# A minibinder against an Enterococcus helix-turn-helix protein

The target was a helix-turn-helix conjugative transposon-like domain-containing protein from Enterococcus, possibly a single domain of it.

Target sequence: MKNNVMNLPISTIELAISGDKDSIDMIIRQYSMLINTYSTRKVSGTNSYQLDSYMKESIEVELIEAILRFKIRR

Starting binder, 89 residues: MTEKDIKRILRKAKKKLKKAYKELKKKYKLSKEQKERIKNASSLGIIQLSDLLQLVKKNEPDYPVKEIEEGASDFIDSFIKLMKKIAKQ

Co-folded model of the target and the binder:
């Protein structure tokens, strides 16, 4: 099942911007497939792939920071 | 906020990310994997920003565009920070 942030209520976005952890998690989950894809690395010298958990955590941290910086309420 | 406003904001965001990438290419000897990951980070930033802008347009169309522009610029700075982190790996 494909998640789309366009289906989230605007109140979830507003709560996420204000720092609500559950709302931030809901938004991050909408992008989990992209985050995992962008964090996957081919194992050198093989045809296998593995998740680079450091890269995944790095993406998630900056995505969270970006949400907090968006500030549609002043 | 109009679709014209969204296009303008996204164009500025893309320019800012492209400029940051050019600067990183000058400062670091980026591997093929680092270049790909930096492009992916840029793409993710634009995708998420586009989604957020469309939600604001849909639900709060009278929200001041000037404030959204400032928020979008700040939003993009986090993805530039991610690009820098990748460049330093």
């Amino acid at each position: 099942m494909k998640n789309n942030v366009m289906n989230l209520p605007i109140s979830t976005i507003e709560l996420a911007i204000s720092g609500d952890k559950d709302s931030i998690d809901m938004i991050i989950r909408q992008y989990s497939m992209l985050i995992n894809t962008y964090s996957t690395r081919k194992v050198s010298g093989t045809n296998s792939y593995q998740l680079d958990s450091y890269m995944k955590e790095s993406i998630e941290v900056e995505l969270i920071e970006a949400i907090l910086r968006f500030k549609i309420r002043r | 906020m109009t679709e014209k406003d969204i296009k303008r904001i996204l164009r500025k965001a893309k320019k800012k990310l492209k400029k940051a990438y050019k600067e990183l290419k000058k400062k670091y000897k980026l591997s093929k994997e680092q270049k790909e990951r930096i492009k992916n980070a840029s793409s993710l930033g634009i995708i998420q920003l586009s989604d957020l802008l469309q939600l604001v347009k849909k639900n709060e169309p009278d929200y001041p565009v000037k404030e959204i522009e400032e928020g979008a610029s700040d939003f993009i700075d986090s993805f530039i920070k991610l690009m820098k982190k990748i460049a330093k790996q």

The binder's second and third helices lay across a largely helical site. Its nonpolar target residues included Ile10, Ile13, Tyr31, Leu34, Tyr38, Ile59, Leu63, Ala66 and Phe70, and its charged ones Arg41, Asp52, Glu62, Glu65, Arg69 and Arg74.

All structures and effects described here are unverified predictions from a structural model, not measurements. Each design added substitutions to the best binder so far, called the parent, and they were discarded unless stated otherwise.

## 1. Positions 51 and 55

The first design had phenylalanine in place of Asp51, which hydrogen-bonded to target Tyr31, and isoleucine in place of Leu55, which touched target Val5, Met6 and Ile13. According to the model, the pair greatly decreased binding. No reliable complex emerged. Phenylalanine cannot make that hydrogen bond, and isoleucine's branching near the backbone may have fitted poorly.

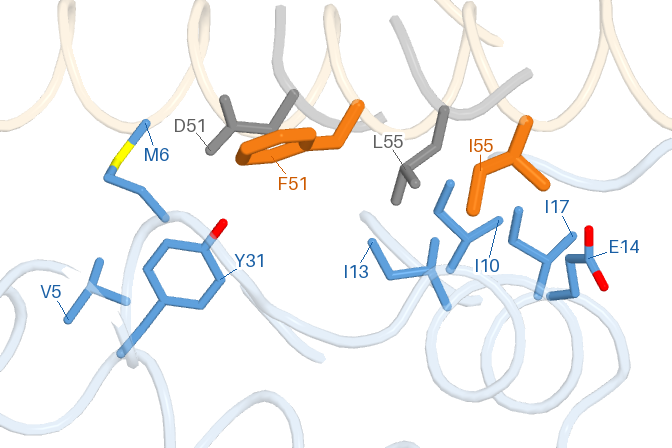
Asp51 to phenylalanine and Leu55 to isoleucine near target Met6, Ile13 and Tyr31, with old side chains gray, new ones orange and target residues blue. Dashes in these pictures mark polar contacts in a single prediction; some don't hold up in repeat predictions, and the text doesn't count them.

## 2. Positions 33, 81 and 82

Alanine in place of Glu33 came with arginine in place of Lys81 and valine in place of Leu82. Glu33 and Lys81 had formed salt bridges with target Arg41 and Glu65 respectively, while Leu82 rested on target Ser58, Ile59 and Glu62. The set appeared highly detrimental to predicted binding. Its placement was uncertain, but valine may have been too short to reach leucine's partners.

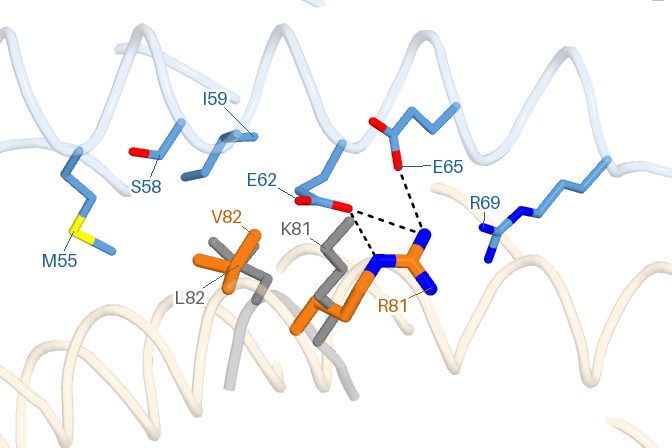
Leu82 to valine and Lys81 to arginine near target Ile59, Glu62 and Glu65.

## 3. Positions 44 and 75

This design carried methionine in place of Leu44, which lay against target Leu34 and Tyr38, and leucine in place of Phe75, which met target Ala66 and Phe70. It was likely a far poorer binder than the parent. The model found no convincing arrangement. Both residues stayed hydrophobic, suggesting that shape mattered at one site or both.

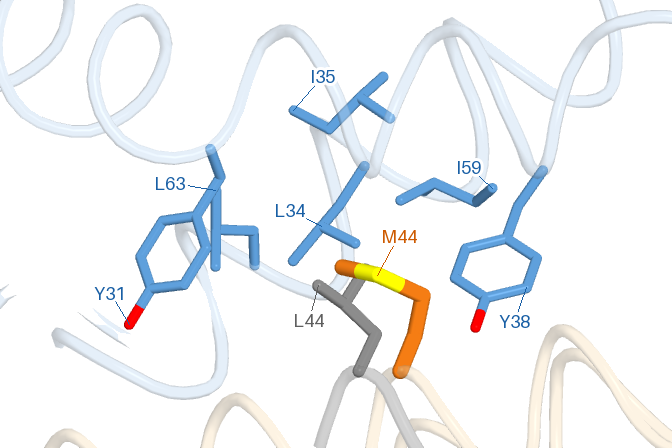
Leu44 to methionine near target Leu34 and Tyr38.

## 4. Positions 33, 47 and 86

The substitutions were leucine in place of Glu33, methionine in place of Ile47 and alanine in place of Ile86. The old residues touched target Arg41, Leu34 and Met55 respectively. In the model, the changes decreased binding. Leu33 still met Arg41, but Met47 only grazed target Tyr38 and Ala86 target Tyr54. Weaker packing may have contributed, as may the loss of binder Asp51's hydrogen bond to target Tyr31.

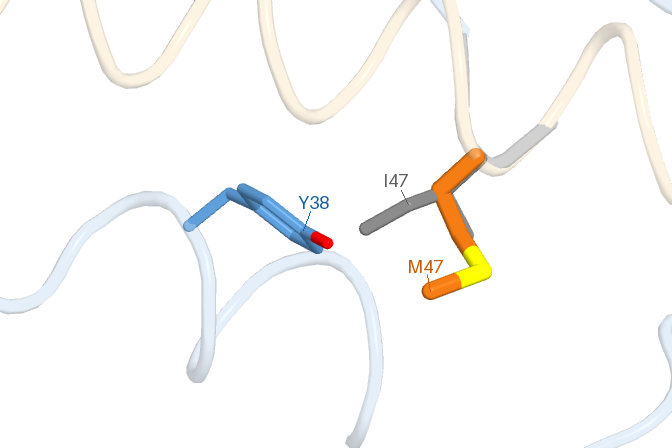
Ile47 to methionine near target Tyr38, with the old binder laid onto the new pose.

## 5. Positions 74 and 78

Serine in place of Asp74 was paired with threonine in place of Ser78. Asp74 had touched target Arg69, while Ser78 lay against target Glu65 and Ala66 and hydrogen-bonded to Arg69 and the Ala66 backbone. The pair appeared very harmful to modelled binding. No dependable structure resulted, though threonine's branch may have crowded the target helix.

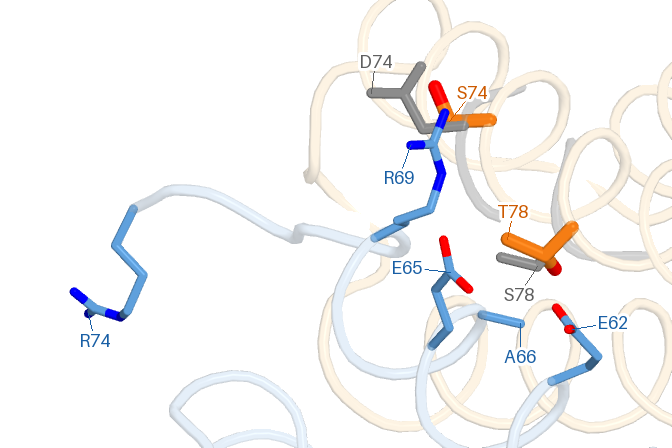
Ser78 to threonine and Asp74 to serine near target Ala66 and Arg69.

## 6. Positions 56 and 59

Next came phenylalanine in place of Val56, a neighbor of target Phe70 and Ile72, and tyrosine in place of Asn59, a neighbor of target Ile10. The prediction was a much poorer binder than the parent. Its position on the target was unresolved, perhaps because there was no room for one or both rings.

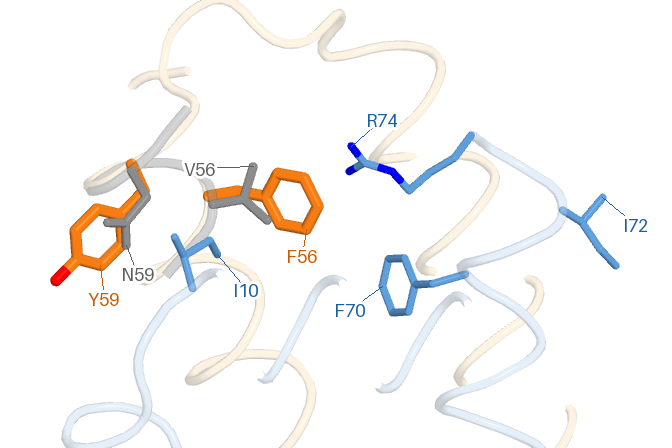
Val56 to phenylalanine and Asn59 to tyrosine near target Ile10, Phe70 and Ile72.

## 7. Positions 63 and 71

Glutamate in place of Tyr63 accompanied serine in place of Gly71. The loop tyrosine had hydrogen-bonded to the backbone of target Ile72 and Arg73, whereas the glycine only skimmed target Arg69 and Phe70. According to the model, binding decreased. Ser71 gained contact with Phe70 and a hydrogen bond to the backbone of target Lys71. Glu63 still touched Ile72 but lacked tyrosine's hydrogen bonds, a loss that may have outweighed the gain.

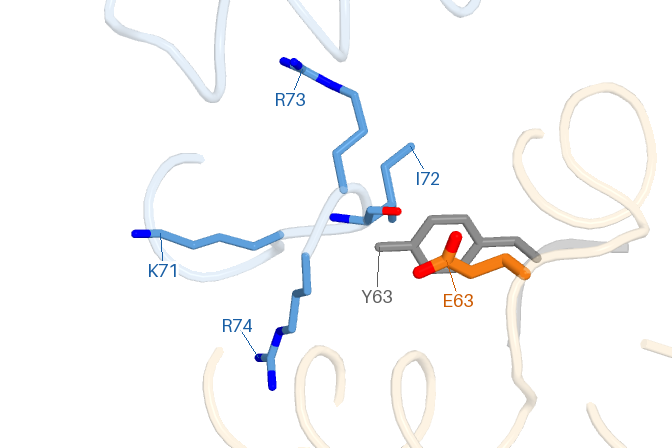
Tyr63 to glutamate near target Ile72 and Arg73.

## 8. Positions 37, 58 and 67

This design had histidine in place of Arg37 and tryptophan in place of both Lys58 and Glu67. Arg37 and Glu67 had formed salt bridges with target Asp52 and Arg74 respectively, and Lys58 brushed target Met6. The combination appeared strongly detrimental to computed binding. No trustworthy complex formed, and either lost charge pairing or added bulk could have been responsible.

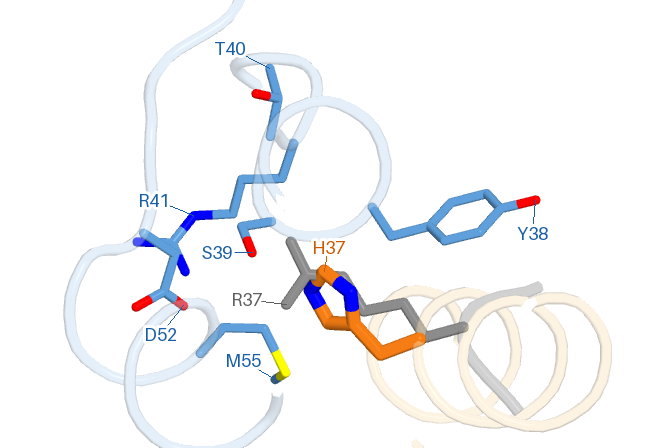
Arg37 to histidine near target Arg41, Asp52 and Met55.

## 9. Positions 48 and 78

Isoleucine in place of Gln48, which touched target Tyr31 and Leu63, came with aspartate in place of Ser78, beside target Ala66 and Arg69. The design was likely on par with the parent. Ile48 kept the same partners. Asp78 formed a salt bridge with Arg69 but sat near target Glu62 and Glu65, so attraction and repulsion may have cancelled.

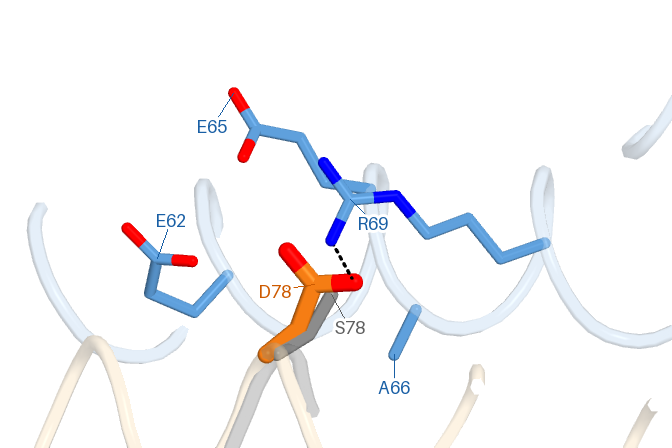
Ser78 to aspartate among target Glu62, Glu65, Ala66 and Arg69.

## 10. Positions 68 and 71

The substitutions were leucine in place of Ile68, which had no consistent target contact, and alanine in place of Gly71, at the edge of target Phe70. According to the model, they increased binding, and this design became the parent. Ala71 settled against Phe70, and Leu68 lightly touched Phe70 and target Ile72, although binder Val56 lost both contacts. Binder Glu60 gained a salt bridge with target Arg73. Alanine's methyl group plausibly filled a gap and steadied the helix, but its effect was not isolated.

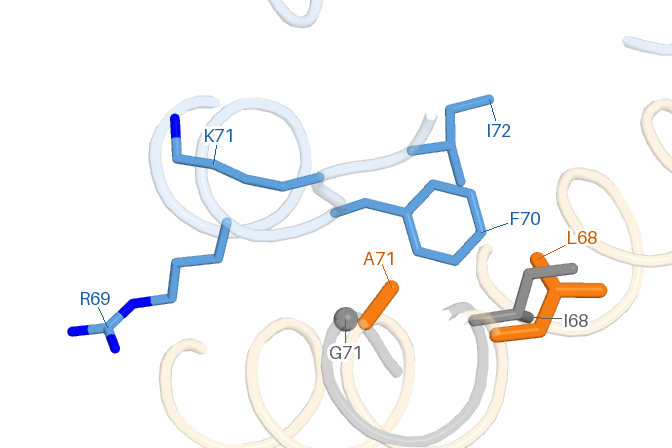
Gly71 to alanine and Ile68 to leucine near target Phe70 and Ile72.

## 11. Positions 55 and 82

This design put phenylalanine in place of both Leu55, now against target Met6, Ile10 and Ile13, and Leu82, against target Ser58, Ile59 and Glu62. The pair appeared highly detrimental to predicted binding. The model could not place the binder securely. One or both sites may have suited leucine's shape specifically.

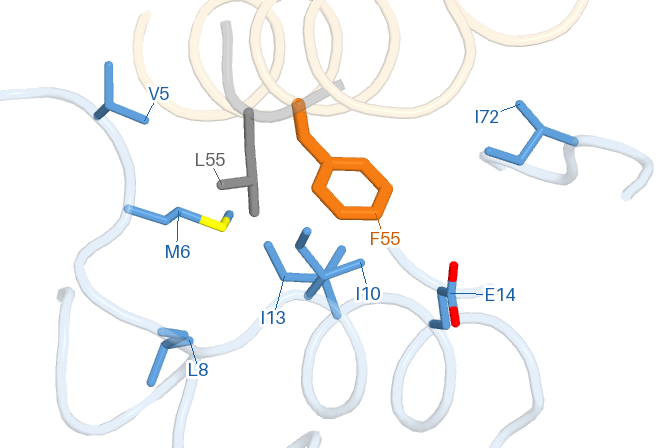
Leu55 to phenylalanine near target Met6, Ile10 and Ile13.

## 12. Positions 53 and 82

Tyrosine in place of Leu53, which touched target Phe70, joined glutamine in place of Leu82, over target Ile59. This was likely a far poorer binder than the parent. No credible complex emerged. Each substitution brought a polar group to a hydrophobic contact, where shedding water may have been costly.

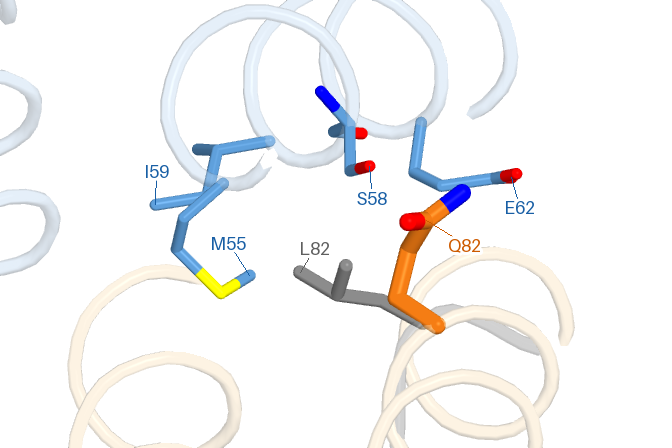
Leu82 to glutamine near target Ser58, Ile59 and Glu62, with the variant laid onto the parent's pose.

## 13. Positions 40 and 82

Glutamine in place of Asn40, beside target Tyr38, was combined with phenylalanine in place of Leu82, beside target Ile59. In the model, binding fell sharply. Both new residues kept their predecessors' partners, but binder Lys81 lost target Glu62, Ile86 lost target Met55 and Gln48 lost target Leu63. The ring may have displaced the helix, although contacts were also gained and the changes did not clearly explain so large a drop.

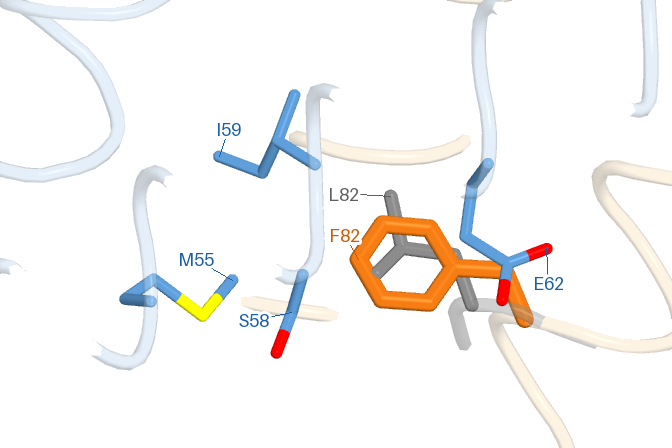
Leu82 to phenylalanine near target Met55, Ser58, Ile59 and Glu62.

## 14. Positions 33, 43 and 81

This design had isoleucine in place of Glu33 and histidine in place of both Ser43 and Lys81. Glu33 now only brushed target Arg41, as Ser43 did target Tyr38, while Lys81 paired with target Glu65. The set appeared inconsequential for predicted binding. Ile33 lay against Arg41, His43 hydrogen-bonded to Tyr38, and His81 to target Glu62. These contacts may have offset the lost salt bridge.

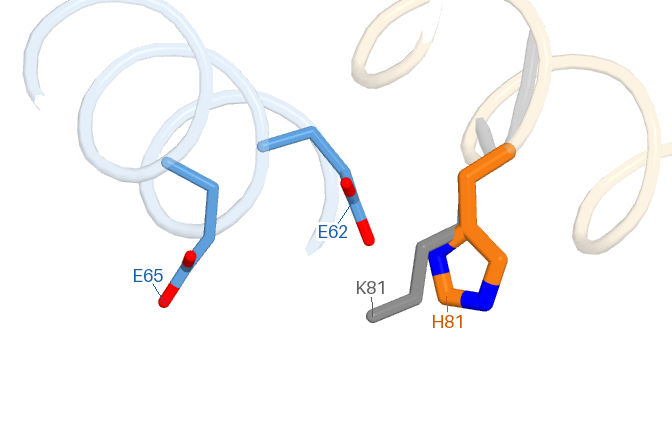
Lys81 to histidine near target Glu62 and Glu65.

## 15. Positions 60 and 78

Methionine in place of Glu60 came with alanine in place of Ser78. Glu60 had paired with target Arg73 but lay near the like-charged target Glu14, and Ser78 now hydrogen-bonded to target Glu62 and the Ala66 backbone. The design was likely a better binder than the parent, which it replaced. Met60 met target Ile72 and Arg74, Ala78 retained target Glu65 and Ala66, and binder Val56 and Leu68 both engaged target Phe70. Less repulsion and better nonpolar packing may have outweighed the lost polar bonds.

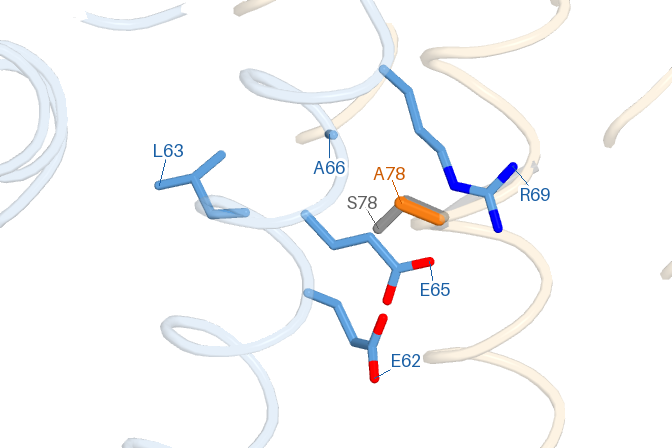
Ser78 to alanine near target Glu62, Glu65 and Ala66.

## 16. Positions 44, 82 and 89

The substitutions were asparagine in place of Leu44, arginine in place of Leu82 and tryptophan in place of Gln89. The leucines had covered target Leu34 and Ile59 respectively, while Gln89 grazed target Tyr54 and Met55. According to the model, binding decreased greatly. The complex was poorly defined, plausibly because polar side chains had replaced hydrophobic ones.

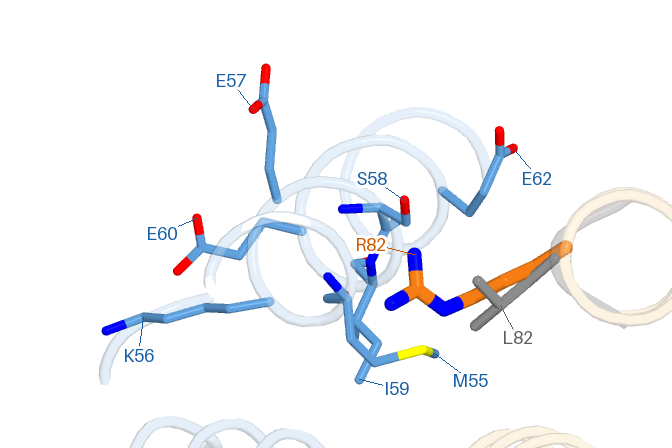
Leu82 to arginine near target Ser58, Ile59 and Glu62, with the variant laid onto the parent's pose.

## 17. Positions 53 and 81

Lysine in place of Leu53, against target Phe70, accompanied arginine in place of Lys81, the partner of target Glu65. The pair appeared very detrimental to modelled binding. No reliable arrangement was found. Charge beside Phe70 was a plausible cause, but arginine at 81 had also featured in design 2 and could not be cleared.

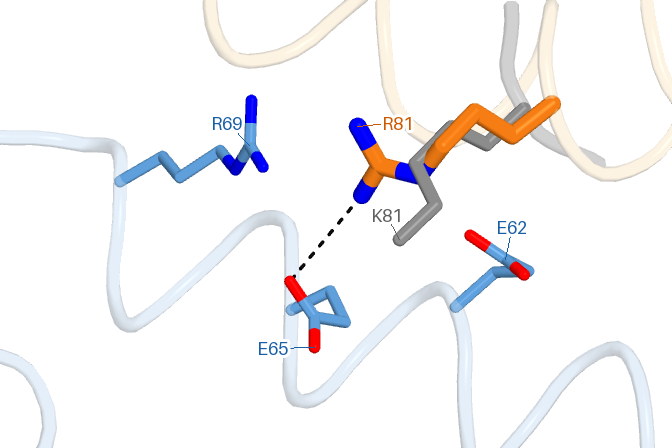
Lys81 to arginine near target Glu62, Glu65 and Arg69.

## 18. Positions 48, 59 and 74

This design carried valine in place of Gln48, aspartate in place of Asn59 and glycine in place of Asp74. Gln48 had touched target Tyr31 and Leu63, Asn59 target Ile10, and Asp74 target Arg69. It was likely a better binder than the parent and was kept. Val48 retained both partners, Asp59 added a hydrogen bond to the Ile10 backbone, and Gly74 scarcely reached Arg69. Binder Ala71 gained target Lys71, while Met60 lost target Ile72. The hydrogen bond and valine's nonpolar surface may both have helped.

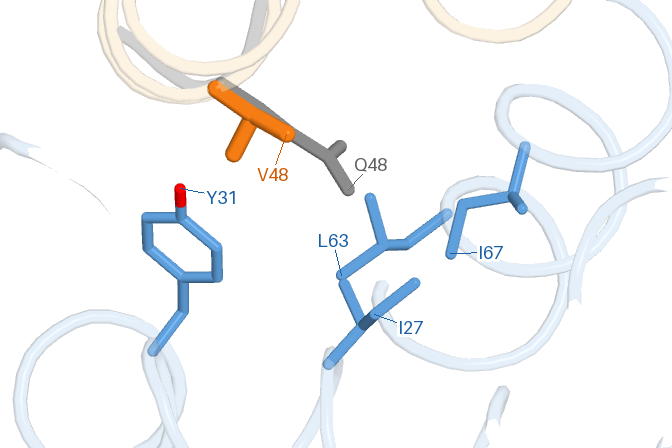
Gln48 to valine near target Tyr31 and Leu63.

## What the predictions favored

Design 18 was the best overall, with a confidently modelled interface and far better predicted binding than the start. It carried Val48, Asp59, Met60, Leu68, Ala71, Gly74 and Ala78, none of them tested alone.

Final binder: MTEKDIKRILRKAKKKLKKAYKELKKKYKLSKEQKERIKNASSLGIIVLSDLLQLVKKDMPDYPVKELEEAASGFIDAFIKLMKKIAKQ

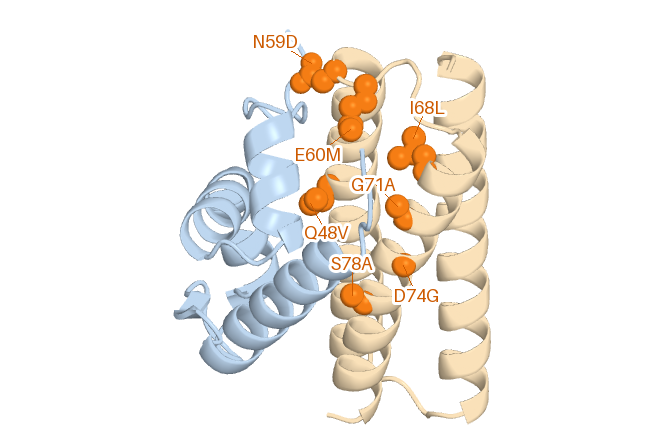
The final complex, with the target pale blue, the binder pale orange and side chains that differ from the start as orange spheres.

The predictions favored a closely fitted hydrophobic surface. Target Phe70 was surrounded by binder Leu49, Leu52, Leu53, Val56, Leu68, Ala71 and Phe75. Binder Leu44 covered target Leu34 and Tyr38, Leu55 covered target Ile10 and Ile13, and Leu82 covered target Ile59. Small nonpolar residues suited binder positions 48, 71 and 78, and methionine suited position 60.

The favored polar contacts joined binder Arg37 to target Asp52, Asp51 to target Tyr31, and Asp59 and Tyr63 to the target backbone. Binder Lys81 and Lys85 complemented target Glu65 and Glu62, though histidine was tolerated at 81.

The predictions argued against replacing the leucines at binder positions 44, 53, 55 and 82, even with other hydrophobic residues, and against aromatic rings at 56 and 59 or arginine at 81. Because substitutions always came in groups, these warnings were inferences, best supported at Leu82, where every design with a replacement fared far worse.